An arginine stands out on the face of Shewanella pealeana protein ApaG considered here, a positive charge set among β-strands rich in aromatic, aliphatic and small hydroxyl-bearing side chains. Nanobody variants were ranked against this face, each relative to the best design up to that point, termed the parent sequence. All structures and binding effects were computed rather than measured, and may be mistaken.

Target sequence: MNQLAASVSVDVQTAYIETQSSPDEDKYLFSYTITISNLSNEAITLKSRHWCITDADGRKSEVHGTGVVGETPTIKPNSSYEYTSGTVLETPLGVMEGSYTMVDSDGNEFEAPISAFRLSIPGLLH

Starting nanobody: QVQLVESGGGVVQPGRSLRLSCAASGFTGFIIWEGWYRQAPGKQRELVAYIPIGIDKPRYADSVKGRFTISRDNSKNTMYLQMNSLKPEDTAVYYCARLSAIDGENVYWGQGTQVTVSS

Predicted structure:
Amino acid sequence: MNQLAASVSVDVQTAYIETQSSPDEDKYLFSYTITISNLSNEAITLKSRHWCITDADGRKSEVHGTGVVGETPTIKPNSSYEYTSGTVLETPLGVMEGSYTMVDSDGNEFEAPISAFRLSIPGLLH
Amino acid sequence: QVQLVESGGGVVQPGRSLRLSCAASGFTGFIIWEGWYRQAPGKQRELVAYIPIGIDKPRYADSVKGRFTISRDNSKNTMYLQMNSLKPEDTAVYYCARLSAIDGENVYWGQGTQVTVSS
């Protein structure tokens, strides 16, 4: 259902968690807060997530998991769902991208893409 | 080796309080989030409250806001759920869970503790 996927808006805000990172050991902790907005006229349910994470050395890792933060939320029409999770990079810069697998009100699955977003320590951008 | 152990469940009358504990051991890595979940008979497991990394403000399910408080004692590696003004609809098995940043998406679950609210 291409039209339903186009009605799902995914907004991401990231933060570097300096107090718990260890740059001397190449451990850089980031949080991401994701707001999933359902702009359609029907309820949708988040079933699973898929992440591809690429660090600054080009190393890739993939994450597949049921739900988000232990939930498979149903998002009503014109409503949003927000959650915060995180990841650890071995470099001070990286990129995350992926998709959610959603179910519409008729029980049909569709993919909602998550556009690539950057994870970066402060001061790497000019 | 990795363990989450819940305790503090029991049978209480409506309007009373309970405090659940979740003791963690054997974890080696960063905690991305940790929280409390519950499952009533015949129902799906649902989120009660969680503490995400980098945010001091816990998140709560609407059904428990103002009644339940999640907290952590880092010196004891223990997470708590203070449950006030308990209602019969709070009857469930309560689980703690933790996502660690080691080995991908390893969500660790406790074995659960029963909470029963009945008159």
């Amino acid at each position: 259902m291409n039209q339903l996927a186009a009605s799902v808006s995914v907004d991401v805000q990231t933060a570097y968690i300096e107090t718990q990172s260890s740059p001397d050991e190449d451990k850089y902790l980031f949080s991401y807060t994701i707001t999933i907005s359902n702009l359609s006229n029907e309820a949708i349910t988040l079933k699973s997530r898929h992440w591809c994470i690429t660090d600054a050395d080009g190393r890739k890792s993939e994450v597949h998991g049921t739900g988000v933060v232990g939930e498979t939320p149903t998002i009503k029409p014109n409503s949003s769902y927000e959650y915060t999770s995180g990841t650890v990079l071995e470099t001070p810069l990286g990129v995350m991208e992926g998709s959610y697998t959603m179910v519409d009100s008729d029980g049909n699955e569709f993919e909602a893409p998550i556009s690539a977003f950057r994870l970066s320590i402060p001061g790497l951008l000019h | 080796q990795v363990q989450l152990v819940e305790s503090g469940g029991g049978v209480v009358q409506p309007g009373r309080s309970l405090r659940l504990s979740c003791a963690a051991s054997g974890f080696t890595g960063f905690i991305i989030w940790e929280g409390w979940y519950r499952q009533a008979p015949g129902k799906q497991r649902e989120l009660v409250a969680y503490i995400p990394i980098g945010i001091d403000k816990p998140r709560y399910a609407d059904s428990v806001k103002g009644r339940f408080t999640i907290s952590r004692d880092n010196s004891k590696n223990t997470m708590y759920l203070q449950m006030n003004s308990l209602k019969p609809e709070d009857t469930a098995v309560y689980y703690c869970a933790r996502l660690s940043a080691i080995d991908g998406e390893n969500v660790y679950w406790g074995q659960g503790t029963q909470v029963t609210v009945s008159s």

Numbering is sequential along each chain rather than by an antibody scheme, and every change was made in the binder. In the starting model, all three CDR loops reached ApaG, while framework Y37 hydrogen-bonded to the backbone of target V69 and framework L47 rested against target E71.

P52L replaced a CDR2 proline that lay against target T84. Predicted affinity fell sharply relative to the parent sequence, and the variant could not be placed reliably on ApaG. The compact, rigid proline may have held the loop in a shape that leucine could not.

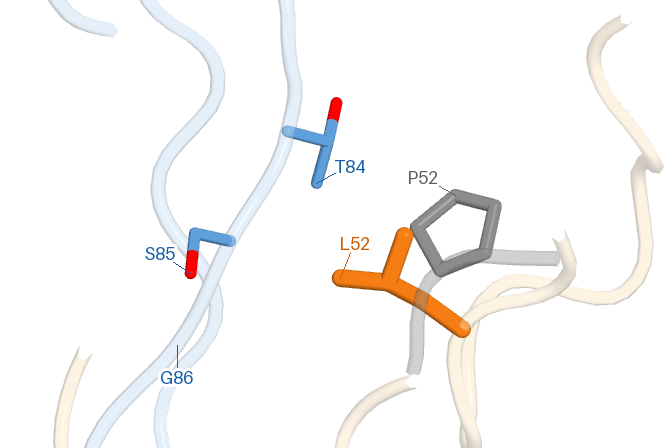
P52L near target T84, S85 and G86, with the old side chain gray, the new one orange and target residues blue. Each close-up shows one of several predicted models, with close polar atoms joined by dashes; some don't hold up in repeat predictions, and the text doesn't count them.

In G54D+A101G+G104D, the original G54 had grazed target I17, A101 had leaned on target V88, and G104 had no lasting contact. Modelled binding was about as strong as in the parent sequence, which was retained. In a shifted pose, D104 formed a salt bridge with target R49 and hydrogen bonds to target S85 and the V69 backbone, but D54 found no partner and G101 gave up the alanine's packing. Gains and losses may have cancelled.

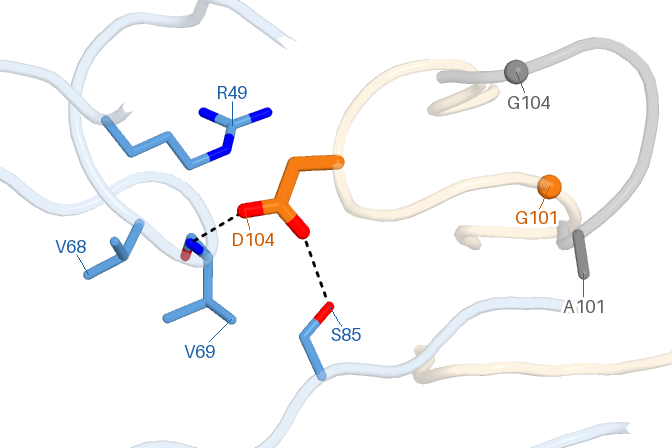
G104D and A101G near target R49, V69 and S85, with the old binder overlaid on the new pose.

Y50V+I53L+E105D altered Y50, which touched target V69 and hydrogen-bonded to the T84 backbone; I53, which met target L29; and E105, which paired with target R49 and contacted V63. The model suggested far lower affinity. No dependable pose emerged, and the loss could not be assigned to any one change.

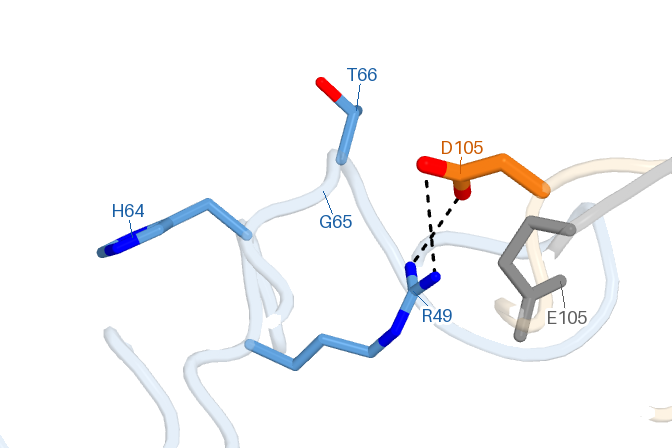
E105D near target R49, H64, G65 and T66, with the old binder overlaid.

W33N removed a CDR1 tryptophan that rested on target V69. The predicted effect on binding was neutral, and the change was not kept. The binder shifted, with N33 hydrogen-bonding to the backbone of target T84, which perhaps compensated for the missing ring.

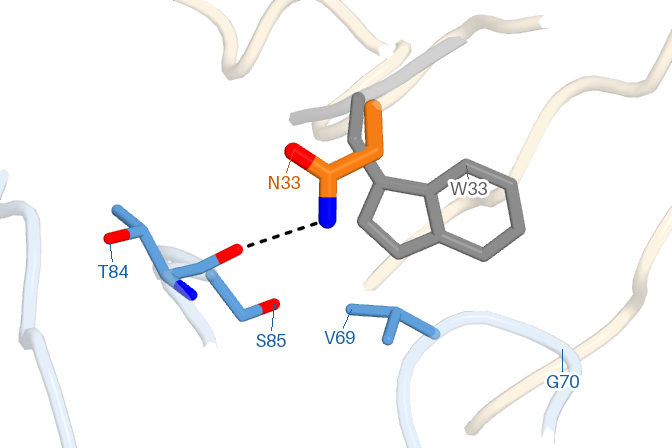
W33N near target V69, G70, T84 and S85.

G29K+A101G+G104D replaced two glycines without stable contacts, along with the alanine beside target V88. Predicted affinity increased, and this variant became the parent sequence. In a new pose, K29 paired with target E25 and hydrogen-bonded to S22, while G101 bonded backbone to backbone with target V88. D104 lay against target R49 and V69, hydrogen-bonding to the latter's backbone and to target S85. New polar contacts from both CDR1 and CDR3 probably helped, although no single change was isolated.

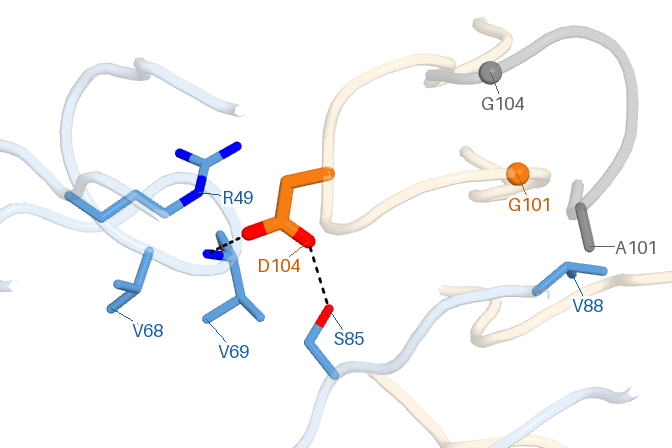
G104D and A101G near target R49, V69, S85 and V88, with the old binder overlaid.

G54D, now alone, replaced the CDR2 glycine that brushed target I17. Computed binding was stronger, and the change was carried forward. D54 settled against target I17 and hydrogen-bonded to target S31, whose hydroxyl suits a carboxylate. The same aspartate had found no partner in the earlier combination, so its value seemingly depended on the surrounding sequence and pose.

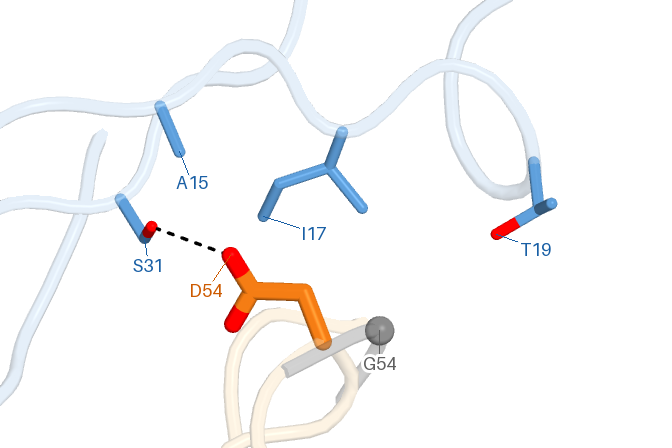
G54D near target A15, I17, T19 and S31.

I55L concerned the next CDR2 residue, which only skimmed target T33 and T84. The model put affinity lower than before. Leucine made the same faint contacts, but binder F30 and I53 lost their packing against target L29 and I17, respectively. Although other contacts formed, the different branching may have unsettled the loops.

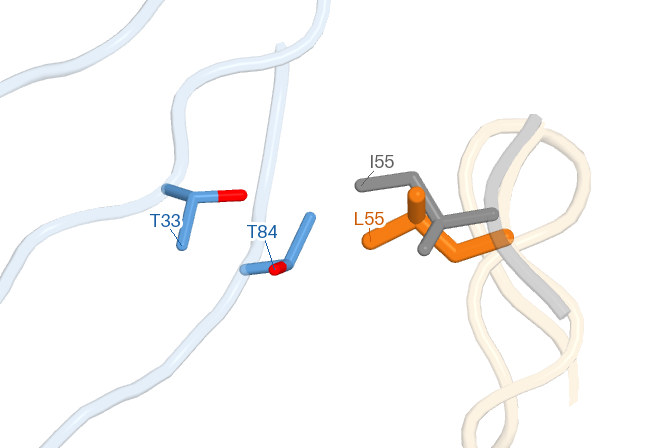
I55L near target T33 and T84.

Y50S removed the CDR2 tyrosine that lay on target V69 and hydrogen-bonded to the T84 backbone. The predicted outlook for binding was strongly negative. S50 made no lasting contact, the pose moved, and binder F30 lost its backbone bonds to target Q20. Serine kept a hydroxyl but presumably lacked the reach and packing surface of the ring.

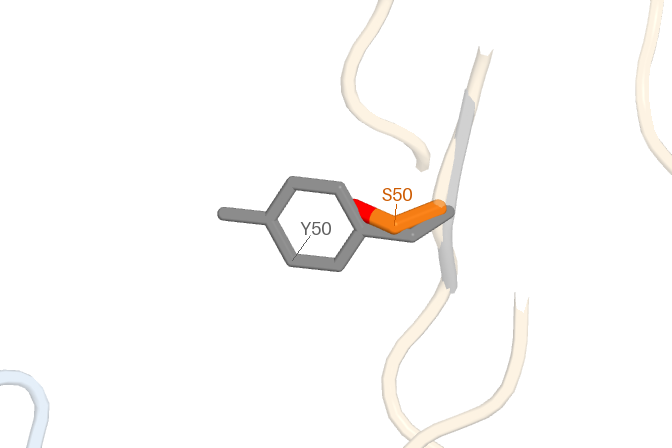
Y50S with the old binder overlaid and no target residue close enough to draw.

I32H changed a CDR1 isoleucine nestled among target L29, S85, G86 and T87. Predicted affinity decreased greatly. Histidine kept most of these neighbours and hydrogen-bonded to the backbone of target G86, yet binder F30, Y50 and P52 each lost a packing contact. A polar ring probably fitted this spot less well than an aliphatic side chain.

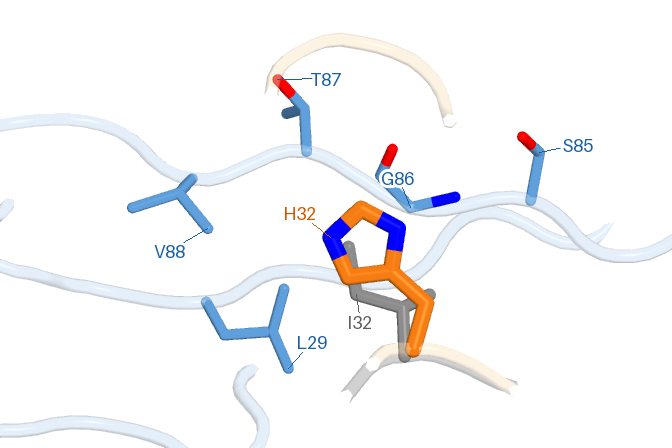
I32H near target L29 and S85 to V88.

D103N neutralised a CDR3 aspartate that formed a salt bridge with target R49, hydrogen bonds with target Y32 and W51, and a backbone bond with target G86. Modelled binding was far weaker. In the shifted pose, N103 kept its backbone bonds and reached target V63 and T87, but lost the salt bridge and both aromatic partners. Because the two side chains are similar in size, the charge probably mattered.

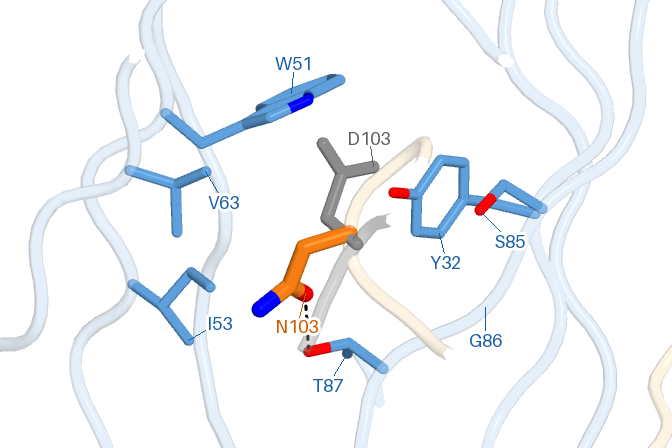
D103N near target Y32, W51, V63, G86 and T87.

F30Y added a hydroxyl to a CDR1 residue whose ring met target S22, K27 and L29 and whose backbone bonded to target Q20. The model left affinity about where it was, and phenylalanine stayed. Y30 preserved those contacts and added a hydrogen bond to target E25, which perhaps offered little advantage over bonding to water.

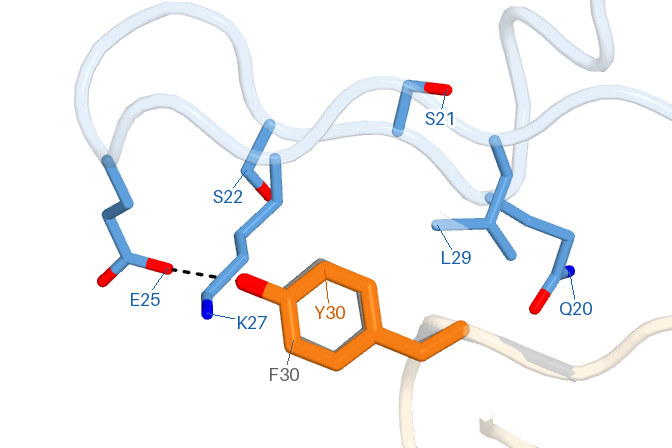
F30Y near target Q20, S22, E25, K27 and L29.

D103G removed the side chain that engaged target Y32, R49 and W51. The expected effect on binding was negative. G103 made only a backbone hydrogen bond to target T87, again suggesting a need for the carboxylate. The contacts did not explain why glycine cost less than asparagine.

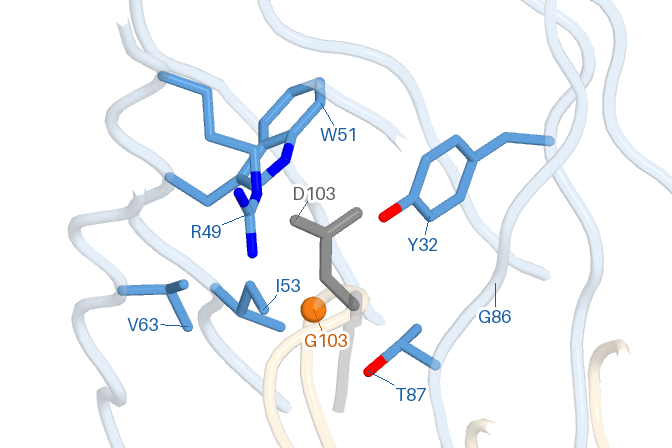
D103G near target Y32, R49, W51 and T87.

K29R+D54S+D104G touched all three loops. K29 had contacted target Q20 and the S21 backbone, D54 target I17 and S31, and D104 target R49, V69 and S85. Predicted affinity decreased relative to the parent sequence. R29 paired with target E25, but S54 kept only the packing against target I17, and G104 disengaged. The lost hydrogen bonds were a plausible cause, though the changes could not be separated.

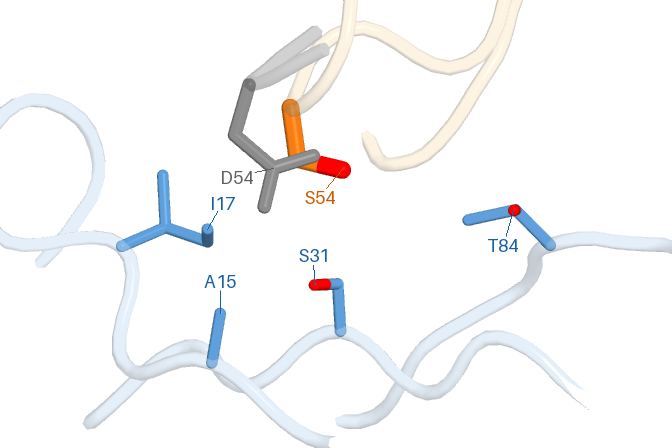
D54S near target A15, I17, S31 and T84.

D104Y replaced the aspartate that sat by target R49 and hydrogen-bonded to target S85 and the V69 backbone. Computed binding was about as strong as before, and aspartate was retained. Y104 lay across target V69 and G70, suggesting that packing could stand in for hydrogen bonding and that charge was dispensable here.

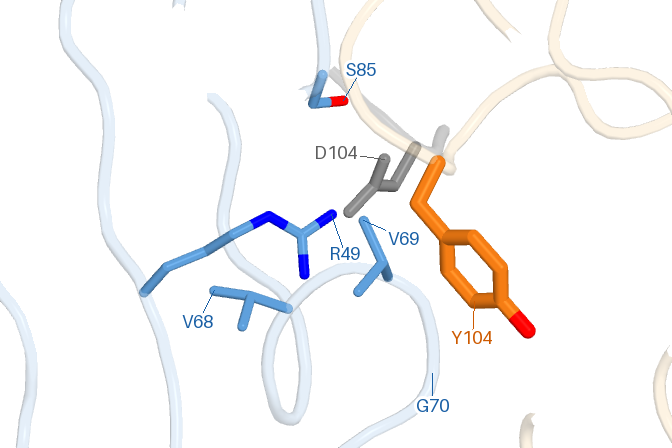
D104Y near target R49, V69, G70 and S85.

D103W put a large ring in place of the carboxylate held by target Y32, R49 and W51. The model suggested lower affinity. Tryptophan spread over target Y32, W51, I53, V63 and M96, but this broad hydrophobic contact apparently did not repay the lost salt bridge and hydrogen bonds.

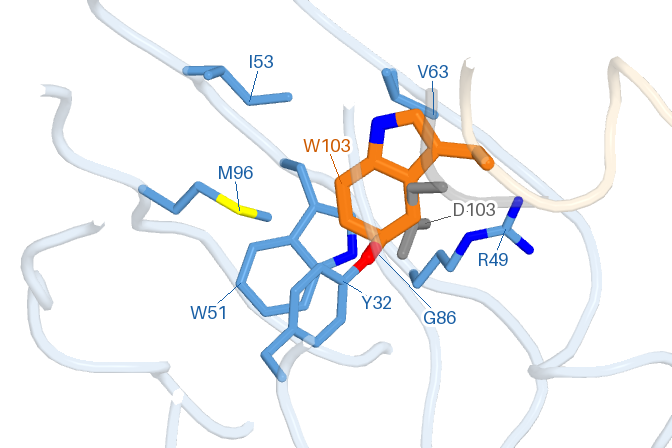
D103W near target Y32, R49, W51, I53, V63 and M96.

I31H changed a CDR1 residue that engaged target Q20 through its backbone alone. The predicted outlook was slightly positive, and the variant became the parent sequence. H31 kept that bond and added one from its side chain to the same glutamine, which may account for the small gain.

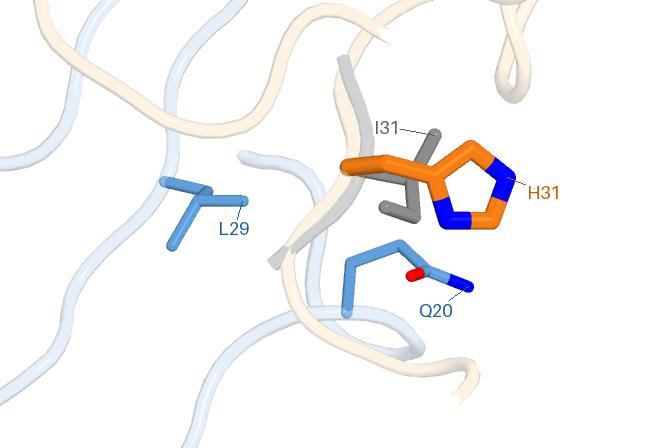
I31H near target Q20 and L29.

K29P+I102L+D103P replaced K29, which met target Q20 and S21; I102, which loosely bordered target I53, S61, V63 and G86 to V88; and D103, which bonded to target Y32, R49, W51 and G86. Predicted affinity decreased. L102 fitted against target W51, I53, V63 and T87 and gained backbone hydrogen bonds, whereas P29 lost contact and P103 kept only faint ones. Any benefit from leucine was probably outweighed by what the prolines removed.

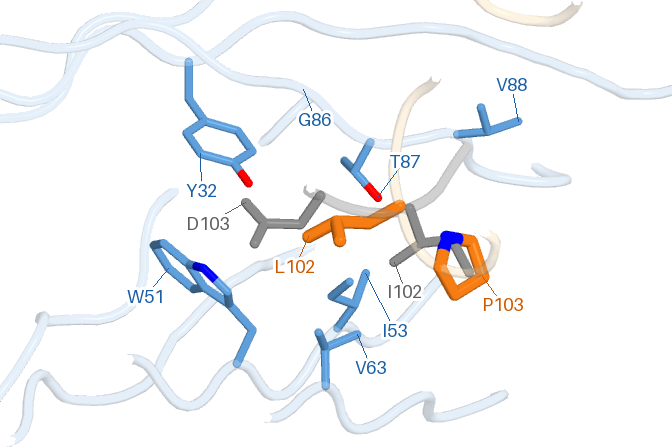
I102L and D103P near target Y32, W51, I53, V63 and G86 to V88.

K29P+G101A+E105L altered the same lysine, the glycine skirting target G86 to V88, and the glutamate that paired with target R49 and touched V63. Modelled binding was far weaker than in the parent sequence. The pose shifted, and A101 met target T87, while P29 and L105 scarcely reached ApaG. Losing the salt bridge may have contributed, but that change was not tested alone.

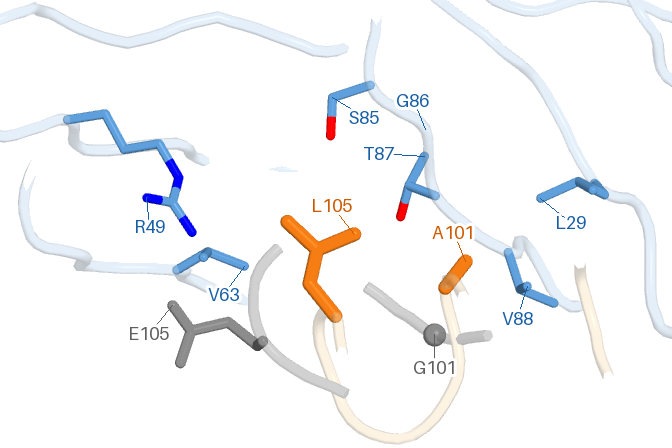
E105L and G101A near target R49, V63 and S85 to V88.

R59K exchanged a CDR2 arginine that formed a salt bridge with target E82, lay on target Y83 and hydrogen-bonded to target T84. The model put affinity slightly lower, so arginine stayed. K59 contacted target Y81, Y83 and the E82 backbone but made no salt bridge. Arginine's broader guanidinium group probably spanned these partners better.

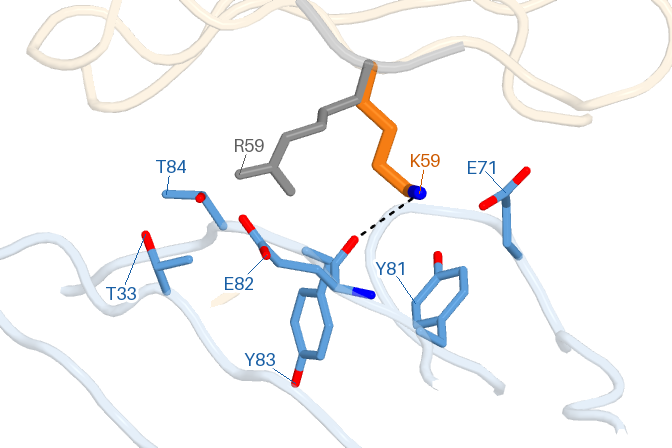
R59K near target Y81, E82, Y83 and T84.

The best design overall was G29K+I31H+G54D+A101G+G104D. It ranked far above the starting nanobody in predicted binding, and its interface was modelled with confidence.

Final sequence: QVQLVESGGGVVQPGRSLRLSCAASGFTKFHIWEGWYRQAPGKQRELVAYIPIDIDKPRYADSVKGRFTISRDNSKNTMYLQMNSLKPEDTAVYYCARLSGIDDENVYWGQGTQVTVSS

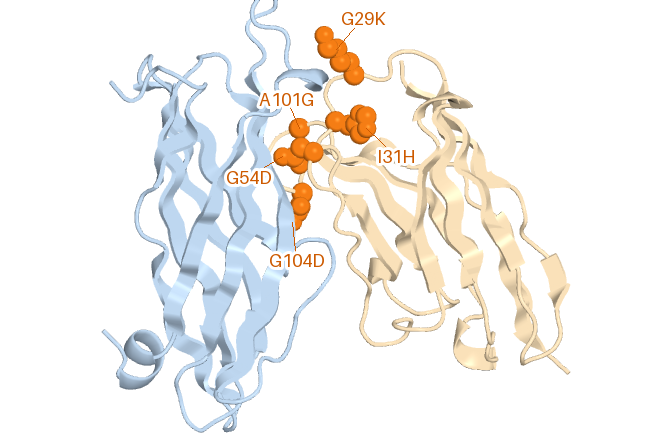
The final complex, with ApaG pale blue, the binder pale orange and side chains that differ from the start as orange spheres.

Taken together, the predictions favored an acidic CDR3 around target R49. The clearest preference was for aspartate at binder position 103, where it also hydrogen-bonded to target Y32 and W51; asparagine, glycine and tryptophan all fell short. Binder E105 paired with the same arginine, although it was changed only in combinations, while position 104 accepted either aspartate or tyrosine.

In CDR2, the predictions favored tyrosine at 50 and proline at 52 against target V69 and T84, aspartate at 54 to reach target S31, isoleucine over leucine at 55 and, narrowly, arginine at 59 opposite target E82. In CDR1, they favored an aliphatic isoleucine at 32, either phenylalanine or tyrosine at 30 and, slightly, histidine at 31 beside target Q20. Binder K29 and G101 were supported only as part of a combination. The changes most to be avoided, by these predictions, were removing the charge at 103, shortening the side chain at 50, putting leucine in place of proline at 52 and placing a polar ring at 32.